A phenylalanine sat on a loop at this site, with an arginine immediately before it and a lysine two positions after, placing a greasy ring beside two positive charges. The target was an MD-2-related lipid-recognition domain-containing protein from Gigaspora, and the binder was a nanobody. Structures and outcomes alike were computed rather than measured, so read every effect on binding as a prediction.

Target sequence: MNGNLILISIFLLLTRSFTVKANVGWSDCSFNAIDVPIMDATFFSPDPIGPAGTNLSVQVTQSLIKPTTRFTKLVIQFTSVKGTPIGHSRHPLVESIDKIDDTFLAVVPQFLPANYLIKVAVVEVGLGGYTWNCILFHRP

Starting nanobody: EVQLVESGGGLVQPGRSLTLSCAASGFTYPIELMGWYRQAPGKQRELVAAIDDWGPYYADSVKGRFTISRDNAKNSIYLQMNSLRPEDTALYYCAAQESDNNKAYWGQGTQVTVSS

Structure prediction before any mutation:
């Protein structure tokens, strides 16, 4: 096979890296089969996170394919590496918008294990709801 | 074990009122959303009213006639249905969603029939 396939593969990898802007250690949220589109840009501070009870500031820039509703939330969740919930913050979004550009606060939970995940997701709550976009951060 | 127990359905004449109740128990995580859905024969289940930490929500078809309220001490919600119309006839389901695991739970439904 010629170098065109290698160059196309390198270009696709490079463009994917440029289109996902986030703290290091991110992955998609592929738990148990369904592909959820990754978040466009997600940054939290401080990194490393502070002690239990302190705030984590999460900056989100996200283009949405459909408008938000009364039940669309920005969710920040801490889990074990197996996905067991430890704590979370839920934030209503301005209704009828197609882009998020905002900063959200989450409280660092008590009793985080040595290795944990931080999930940031756009979720439609309620019957027929689903996760619209999601990113995981592996910590440490 | 998670349980949602509905009550208050029945047969009423148009223009009358009913109150539905739903008591929730057995949840491991805090309840984020509770609400009422309804399904008429041959139709899809639709949201009627819901309540969360940011207040009540109503479908357009019931605004001004129905009122949802919540008693957090009892993990219960209520739906006051005034000025009932034949098109409100449906099986009414209570639903609740936990905050930590995306899991939703449904009651068995209570029938509301509005006819002369």
């Amino acid at each position: 096979m010629n170098g065109n396939l290698i160059l196309i593969s390198i270009f696709l990898l490079l463009t994917r890296s440029f289109t996902v802007k986030a703290n290091v250690g991110w992955s998609d949220c592929s738990f148990n089969a369904i592909d959820v589109p990754i978040m466009d840009a997600t940054f939290f501070s401080p990194d490393p996170i502070g002690p239990a009870g302190t705030n984590l500031s999460v900056q989100v820039t996200q283009s949405l394919i459909k408008p938000t509703t009364r039940f669309t939330k920005l969710v920040i969740q801490f889990t074990s590496v197996k996905g067991t919930p430890i704590g979370h913050s839920r934030h209503p979004l301005v209704e009828s918008i197609d882009k998020i550009d905002d900063t959200f606060l989450a409280v660092v939970p008590q009793f985080l294990p040595a290795n944990y995940l931080i999930k940031v997701a756009v979720v439609e709550v309620g019957l027929g709801g689903y996760t619209w976009n999601c990113i995981l951060f592996h910590r440490p | 074990e998670v349980q949602l127990v509905e009550s208050g359905g029945g047969l009423v004449q148009p223009g009358r009122s009913l109150t539905l109740s739903c008591a929730a128990s057995g949840f491991t995580y805090p309840i984020e959303l509770m609400g009422w859905y309804r399904q008429a024969p041959g139709k899809q289940r639709e949201l009627v009213a819901a309540i969360d930490d940011w207040g009540p929500y109503y479908a357009d078809s019931v605004k001004g006639r129905f009122t949802i309220s919540r008693d957090n001490a009892k993990n219960s919600i209520y739906l006051q249905m005034n000025s009932l119309r034949p098109e409100d006839t449906a099986l009414y389901y209570c639903a609740a969603q936990e905050s930590d695991n995306n899991k939703a739970y449904w009651g068995q439904g209570t029938q509301v029939t509005v006819s002369s």

Numbering runs sequentially along each chain, with no antibody scheme applied. In the starting model, that phenylalanine, the target's F71, was surrounded by the binder's L33, L47, A50 and Y57. The target's basic R70, K73 and R90 met acidic side chains from CDR1 and CDR2. A second target loop, V125 to L127, touched CDR1, CDR3 and the framework, while CDR3 also reached the target's Q77, P85 and H88. Each trial made one replacement in the parent, meaning the best design up to that point, and was compared with it.

Trial 1, W54R in CDR2, was far inferior by the score. The parent's tryptophan had rested against the target's K73, R90 and P92, whereas the arginine variant could not be placed reliably on the target. A broad aromatic ring suits proline and the long stems of basic side chains. Arginine probably gave up that fit while adding positive charge to an already positive patch.

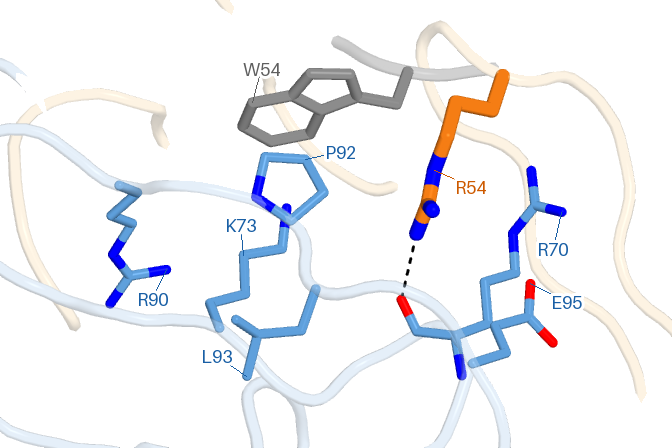
W54R beside target R70, K73, R90 and P92, with the old side chain in gray, the new one in orange and target residues in blue. These views use one predicted model apiece and draw its polar contacts as dashes; the discussion ignores those that don't recur across predictions.

In trial 2, W54I also proved far inferior to the parent, and no dependable binding geometry emerged. Isoleucine is hydrophobic and uncharged, so greasiness alone was apparently insufficient. Its short, branched side chain probably could not span the target's K73, R90 and P92 as the flat ring had.

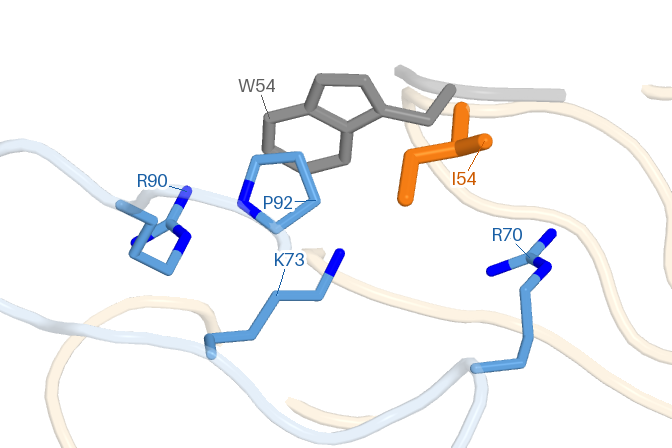
W54I with target R70, K73, R90 and P92.

The score rated Y57I, the CDR2 replacement of trial 3, far inferior. Tyrosine had lain against the target's R70 and F71, where a ring can complement both an arginine and another ring. The variant's position was too uncertain to read new contacts from, but losing that aromatic face was a plausible cause.

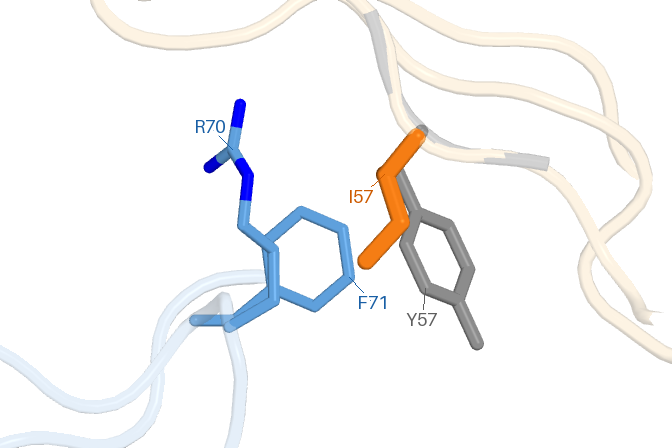
Y57I laid onto the parent's pose, with target R70 and F71.

Trial 4 made E32Y in CDR1, with a far inferior result. Glutamate had formed a salt bridge with the target's R90 and packed against both R90 and V125. With tyrosine, the model settled on no trustworthy arrangement. The ring offered more surface but no negative charge, suggesting that the pairing with R90 mattered here.

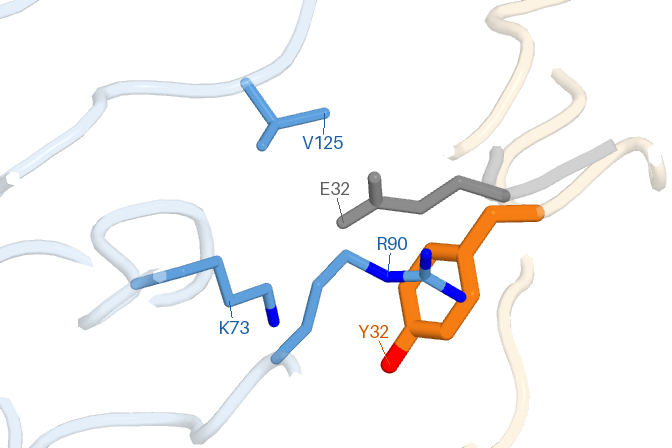
E32Y superimposed on the parent's pose, near target K73, R90 and V125.

D52L, in trial 5, was far inferior by the score as well. This CDR2 aspartate had made salt bridges to two target residues, R70 and K73, and the leucine variant lacked a credible docked position. Leucine has a similar branched shape, but it would have left both charges without this partner.

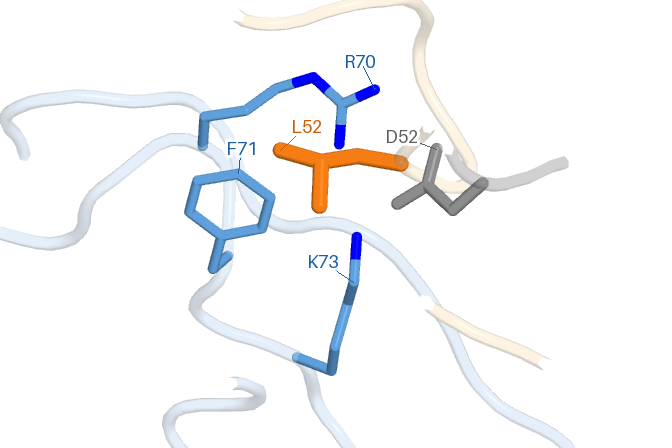
D52L on the parent's pose, alongside target R70, F71 and K73.

Trial 6, L33Y in CDR1, came out about level with the parent, and leucine stayed. Tyrosine preserved the packing against the target's F71 and V125 and extended it to G126. Elsewhere, the binder's S99 lost its hydrogen bond to the target's R90. There seemed to be room for the ring, though no net benefit from it.

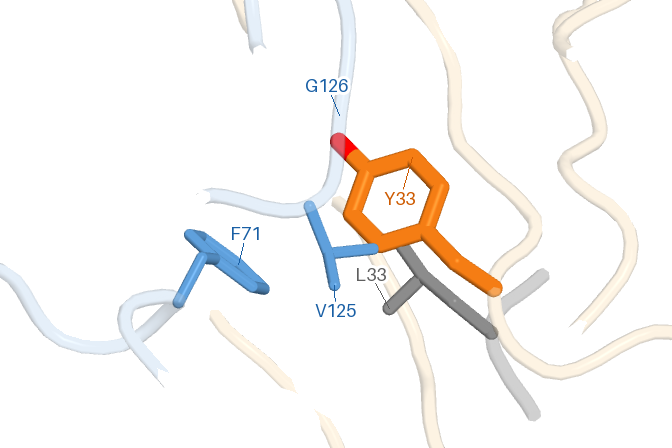
L33Y with target F71, V125 and G126.

In trial 7, Q97N in CDR3 was superior by the score and became the parent. Glutamine had touched the target's V125 and hydrogen-bonded to the backbone of G126. The shorter asparagine kept only the V125 contact, while the binder's N102 gained packing against the target's V123. A small adjustment of CDR3 may have helped, but the contacts did not clearly explain the gain.

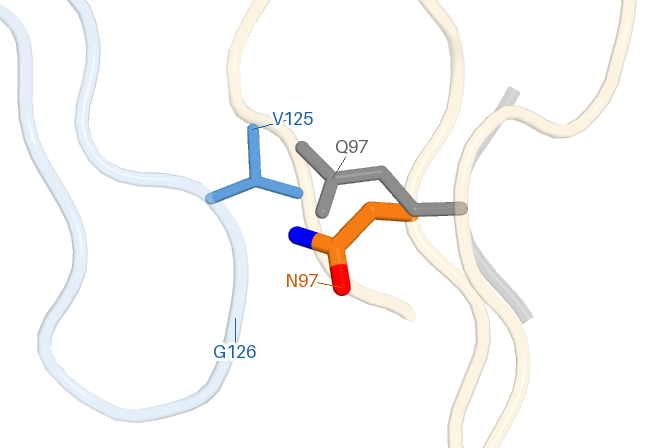
Q97N next to target V125 and G126.

Trial 8 introduced E32R, which was far inferior to this new parent. The glutamate that had paired with the target's R90 became a positive residue, and the complex could no longer be modelled with confidence. Repulsion was a likely contributor, although the tyrosine result suggested that removing the acid could be costly even without reversing the charge.

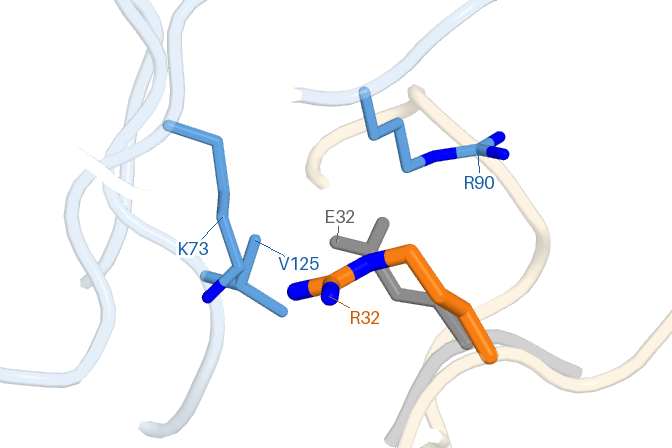
E32R laid onto the parent's pose, with target K73, R90 and V125.

G55A in CDR2 gave a far inferior score in trial 9. Glycine had hydrogen-bonded through its backbone to the target's R70, and adding a single methyl group left the binder's placement uncertain. Glycine can adopt backbone angles that alanine finds difficult, so the replacement may have distorted the loop or simply crowded it.

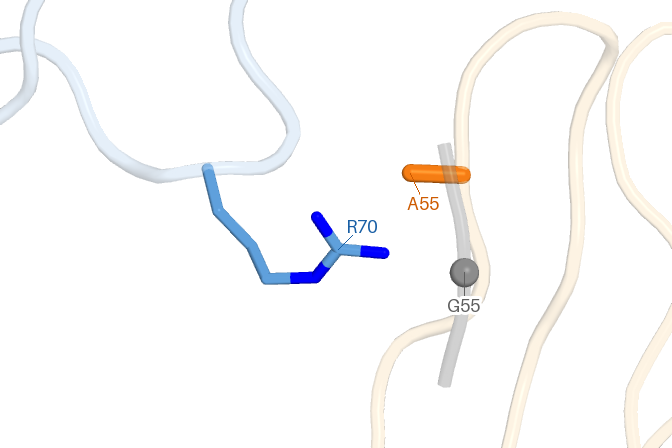
G55A beside target R70.

Trial 10, W54M, was inferior by the score, though less severely than the earlier replacements there. Methionine still reached the target's P92 but gave up K73 and R90, and the binder's N102 shifted from the target's V123 to G129. A flexible hydrophobic chain could apparently do part of the tryptophan's job without matching its breadth.

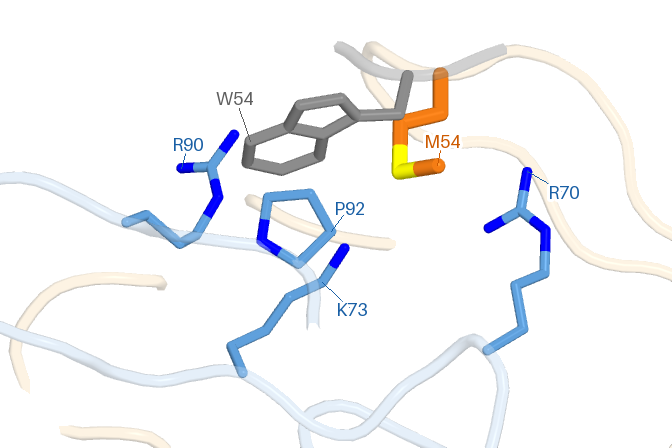
W54M among target R70, K73, R90 and P92.

With N97W, trial 11 produced a superior design, which was carried forward. Where asparagine had touched only the target's V125, tryptophan lay along V125, G126 and L127. The binder's E32 also gained a salt bridge to the target's K73, while N102 lost its contact with the target's V123. Wider coverage of this nonpolar loop probably helped. Size alone could not account for the position, however, since asparagine had outranked the larger glutamine.

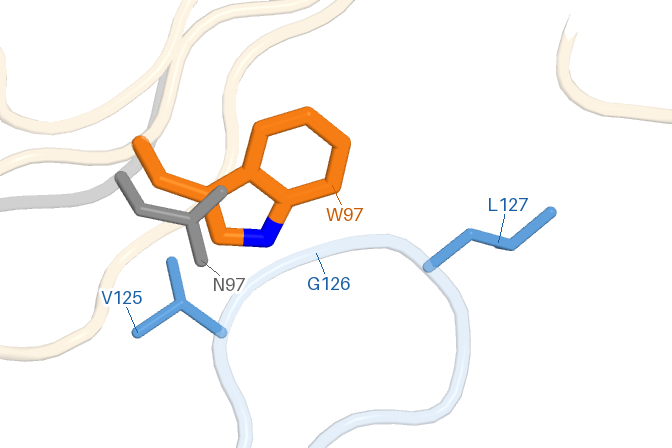
N97W with target V125, G126 and L127.

Trial 12, D100W in CDR3, was superior by the score, and the replacement joined W97 in the parent. Aspartate had packed against the target's P85 and hydrogen-bonded to H88. Tryptophan exchanged that bond for packing across Q77, P85, G87 and H88, along with a backbone hydrogen bond to Q77, a contact also seen in the starting model. The binder's N102 gained a hydrogen bond to the target's E124 backbone and a contact with V125. This stretch seemed to reward a broad ring more than a small polar group.

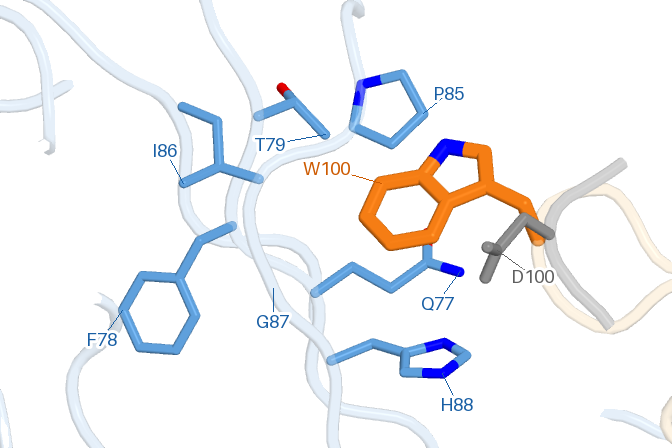
D100W with target Q77 to T79 and P85 to H88.

L33F turned out inferior in trial 13. Phenylalanine touched the same target residues as leucine, F71 and V125, so the visible differences lay in CDR3. There, W100 stopped packing against the target's Q77, and N102 lost its links to the target's E124 and V125. The ring may have nudged the binder's seating. Because tyrosine had been tolerated in an earlier parent, this did not amount to a general rule against aromatics here.

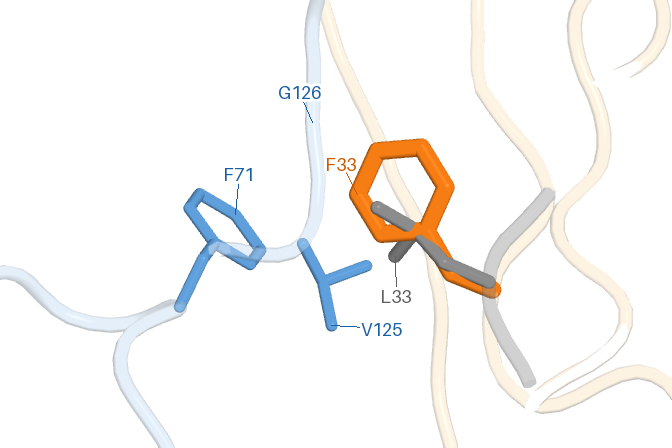
L33F near target F71, V125 and G126.

Trial 14 repeated W54R, now alongside W97 and W100, and it was again far inferior by the score. This time the contacts could be read. Arginine abandoned the tryptophan's seat on the target's K73, R90 and P92, leaned on R70 and hydrogen-bonded to its backbone, bringing its own charge close to those of R70 and K73. The binder's D52 lost its salt bridge to K73, while W97 and W100 lost packing against the target's L127 and Q77, respectively. One new hydrogen bond apparently could not offset the repulsion and lost contacts.

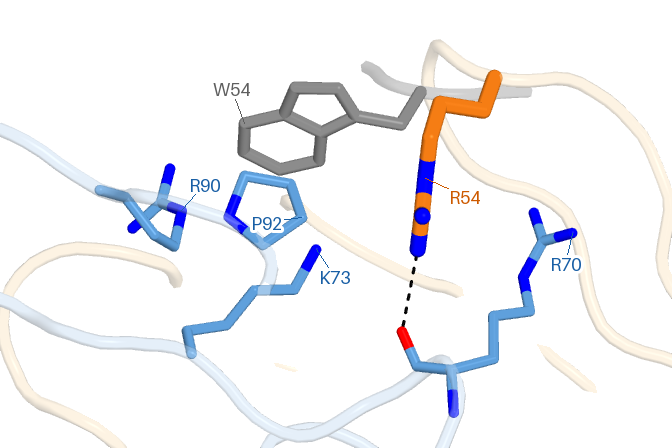
W54R with target R70, K73, R90 and P92.

In trial 15, D52R left the design far inferior to its parent, with no convincing placement on the target. A long positive side chain now stood where aspartate had bridged the target's R70 and K73. Together with the leucine result, this pointed to a need for negative charge at this position.

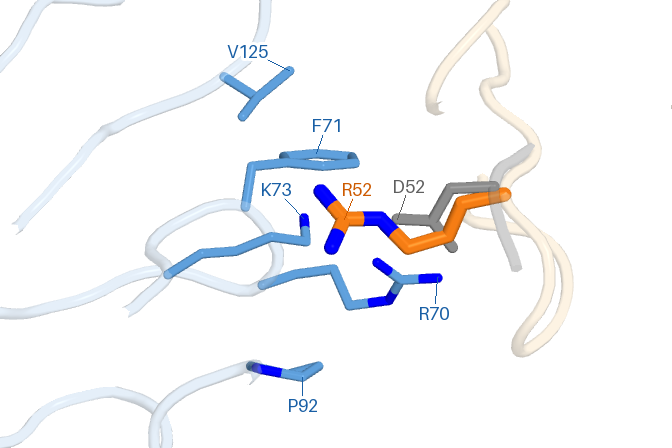
D52R superimposed on the parent's pose, with target R70, F71, K73, P92 and V125.

The score was essentially unchanged by N102I in trial 16, and the parent kept its CDR3 asparagine. That residue had packed against the target's V123 and V125 and hydrogen-bonded to the backbone of E124. Isoleucine retained V123, dropped the other two and picked up Y130. New hydrophobic packing may have roughly balanced what was lost.

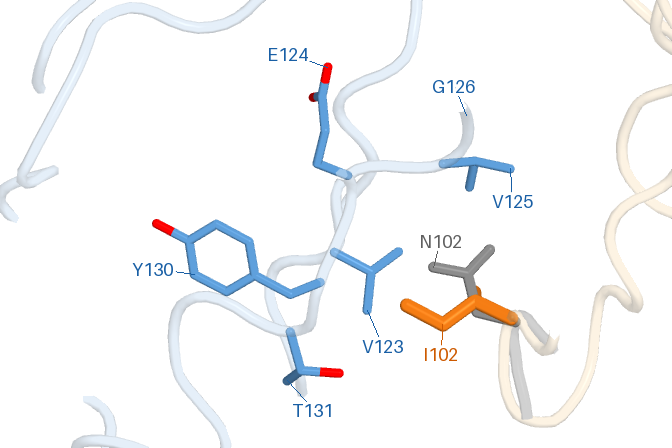
N102I beside target V123 to G126, Y130 and T131.

Trial 17, W54V, was far inferior by the score. Valine touched only the target's R70, leaving the tryptophan's contacts with K73, R90 and P92 unmade. The binder's D53 lost a salt bridge to R90, and N102 came away from the target's E124 and V125, although W97 gained a contact with the target's G129. Like isoleucine, valine was probably too compact to cover the patch.

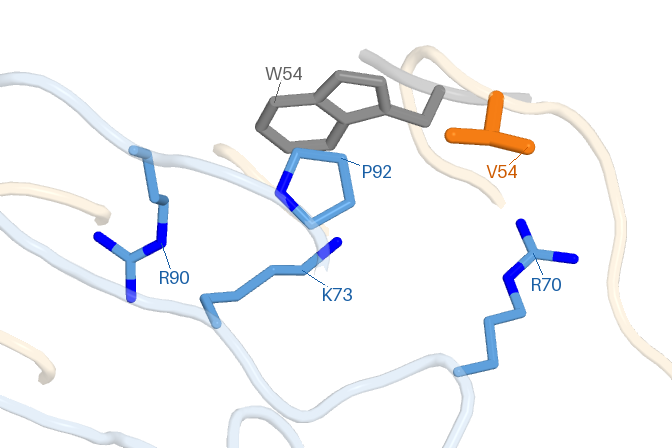
W54V alongside target R70, K73, R90 and P92.

The best design overall was the one from trial 12, which differed from the start by Q97W, reached through asparagine, and D100W. It was far superior to the starting nanobody by the score, and its interface was predicted with confidence.

Final nanobody: EVQLVESGGGLVQPGRSLTLSCAASGFTYPIELMGWYRQAPGKQRELVAAIDDWGPYYADSVKGRFTISRDNAKNSIYLQMNSLRPEDTALYYCAAWESWNNKAYWGQGTQVTVSS

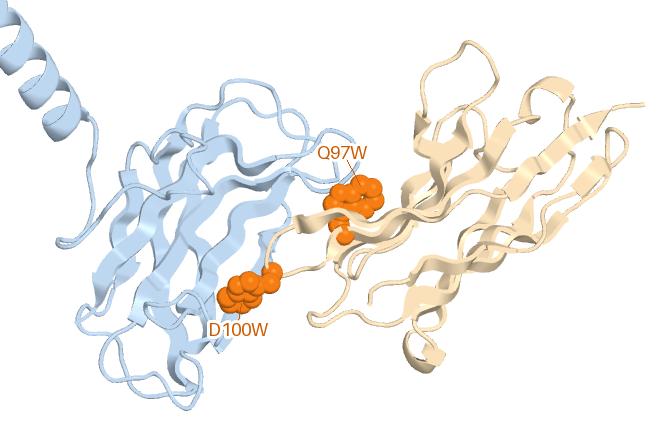
The whole final complex, with the target in pale blue, the binder in pale orange and the side chains from Q97W and D100W as orange spheres.

For this target, the predictions favored acids facing its basic patch: the binder's E32 paired with K73 and R90, D52 with R70 and K73, and the untested D53 with R90. Within CDR2 they also favored tryptophan at 54 across the target's K73, R90 and P92, glycine at 55, and tyrosine at 57 against R70 and F71. Leucine sufficed at binder position 33, and the framework's Y37, L47 and W106, though never varied, supplied packing around the target's F71 and L127.

In CDR3, the predictions preferred broad aromatic side chains, with tryptophan at 97 along the target's V125 to L127 and at 100 over Q77, P85, G87 and H88. Binder position 102 accepted either asparagine or isoleucine. The changes to avoid were positive charge at 32, 52 or 54, loss of the acids at 32 or 52, aliphatic substitutes for the rings at 54 and 57, and even one added methyl at 55.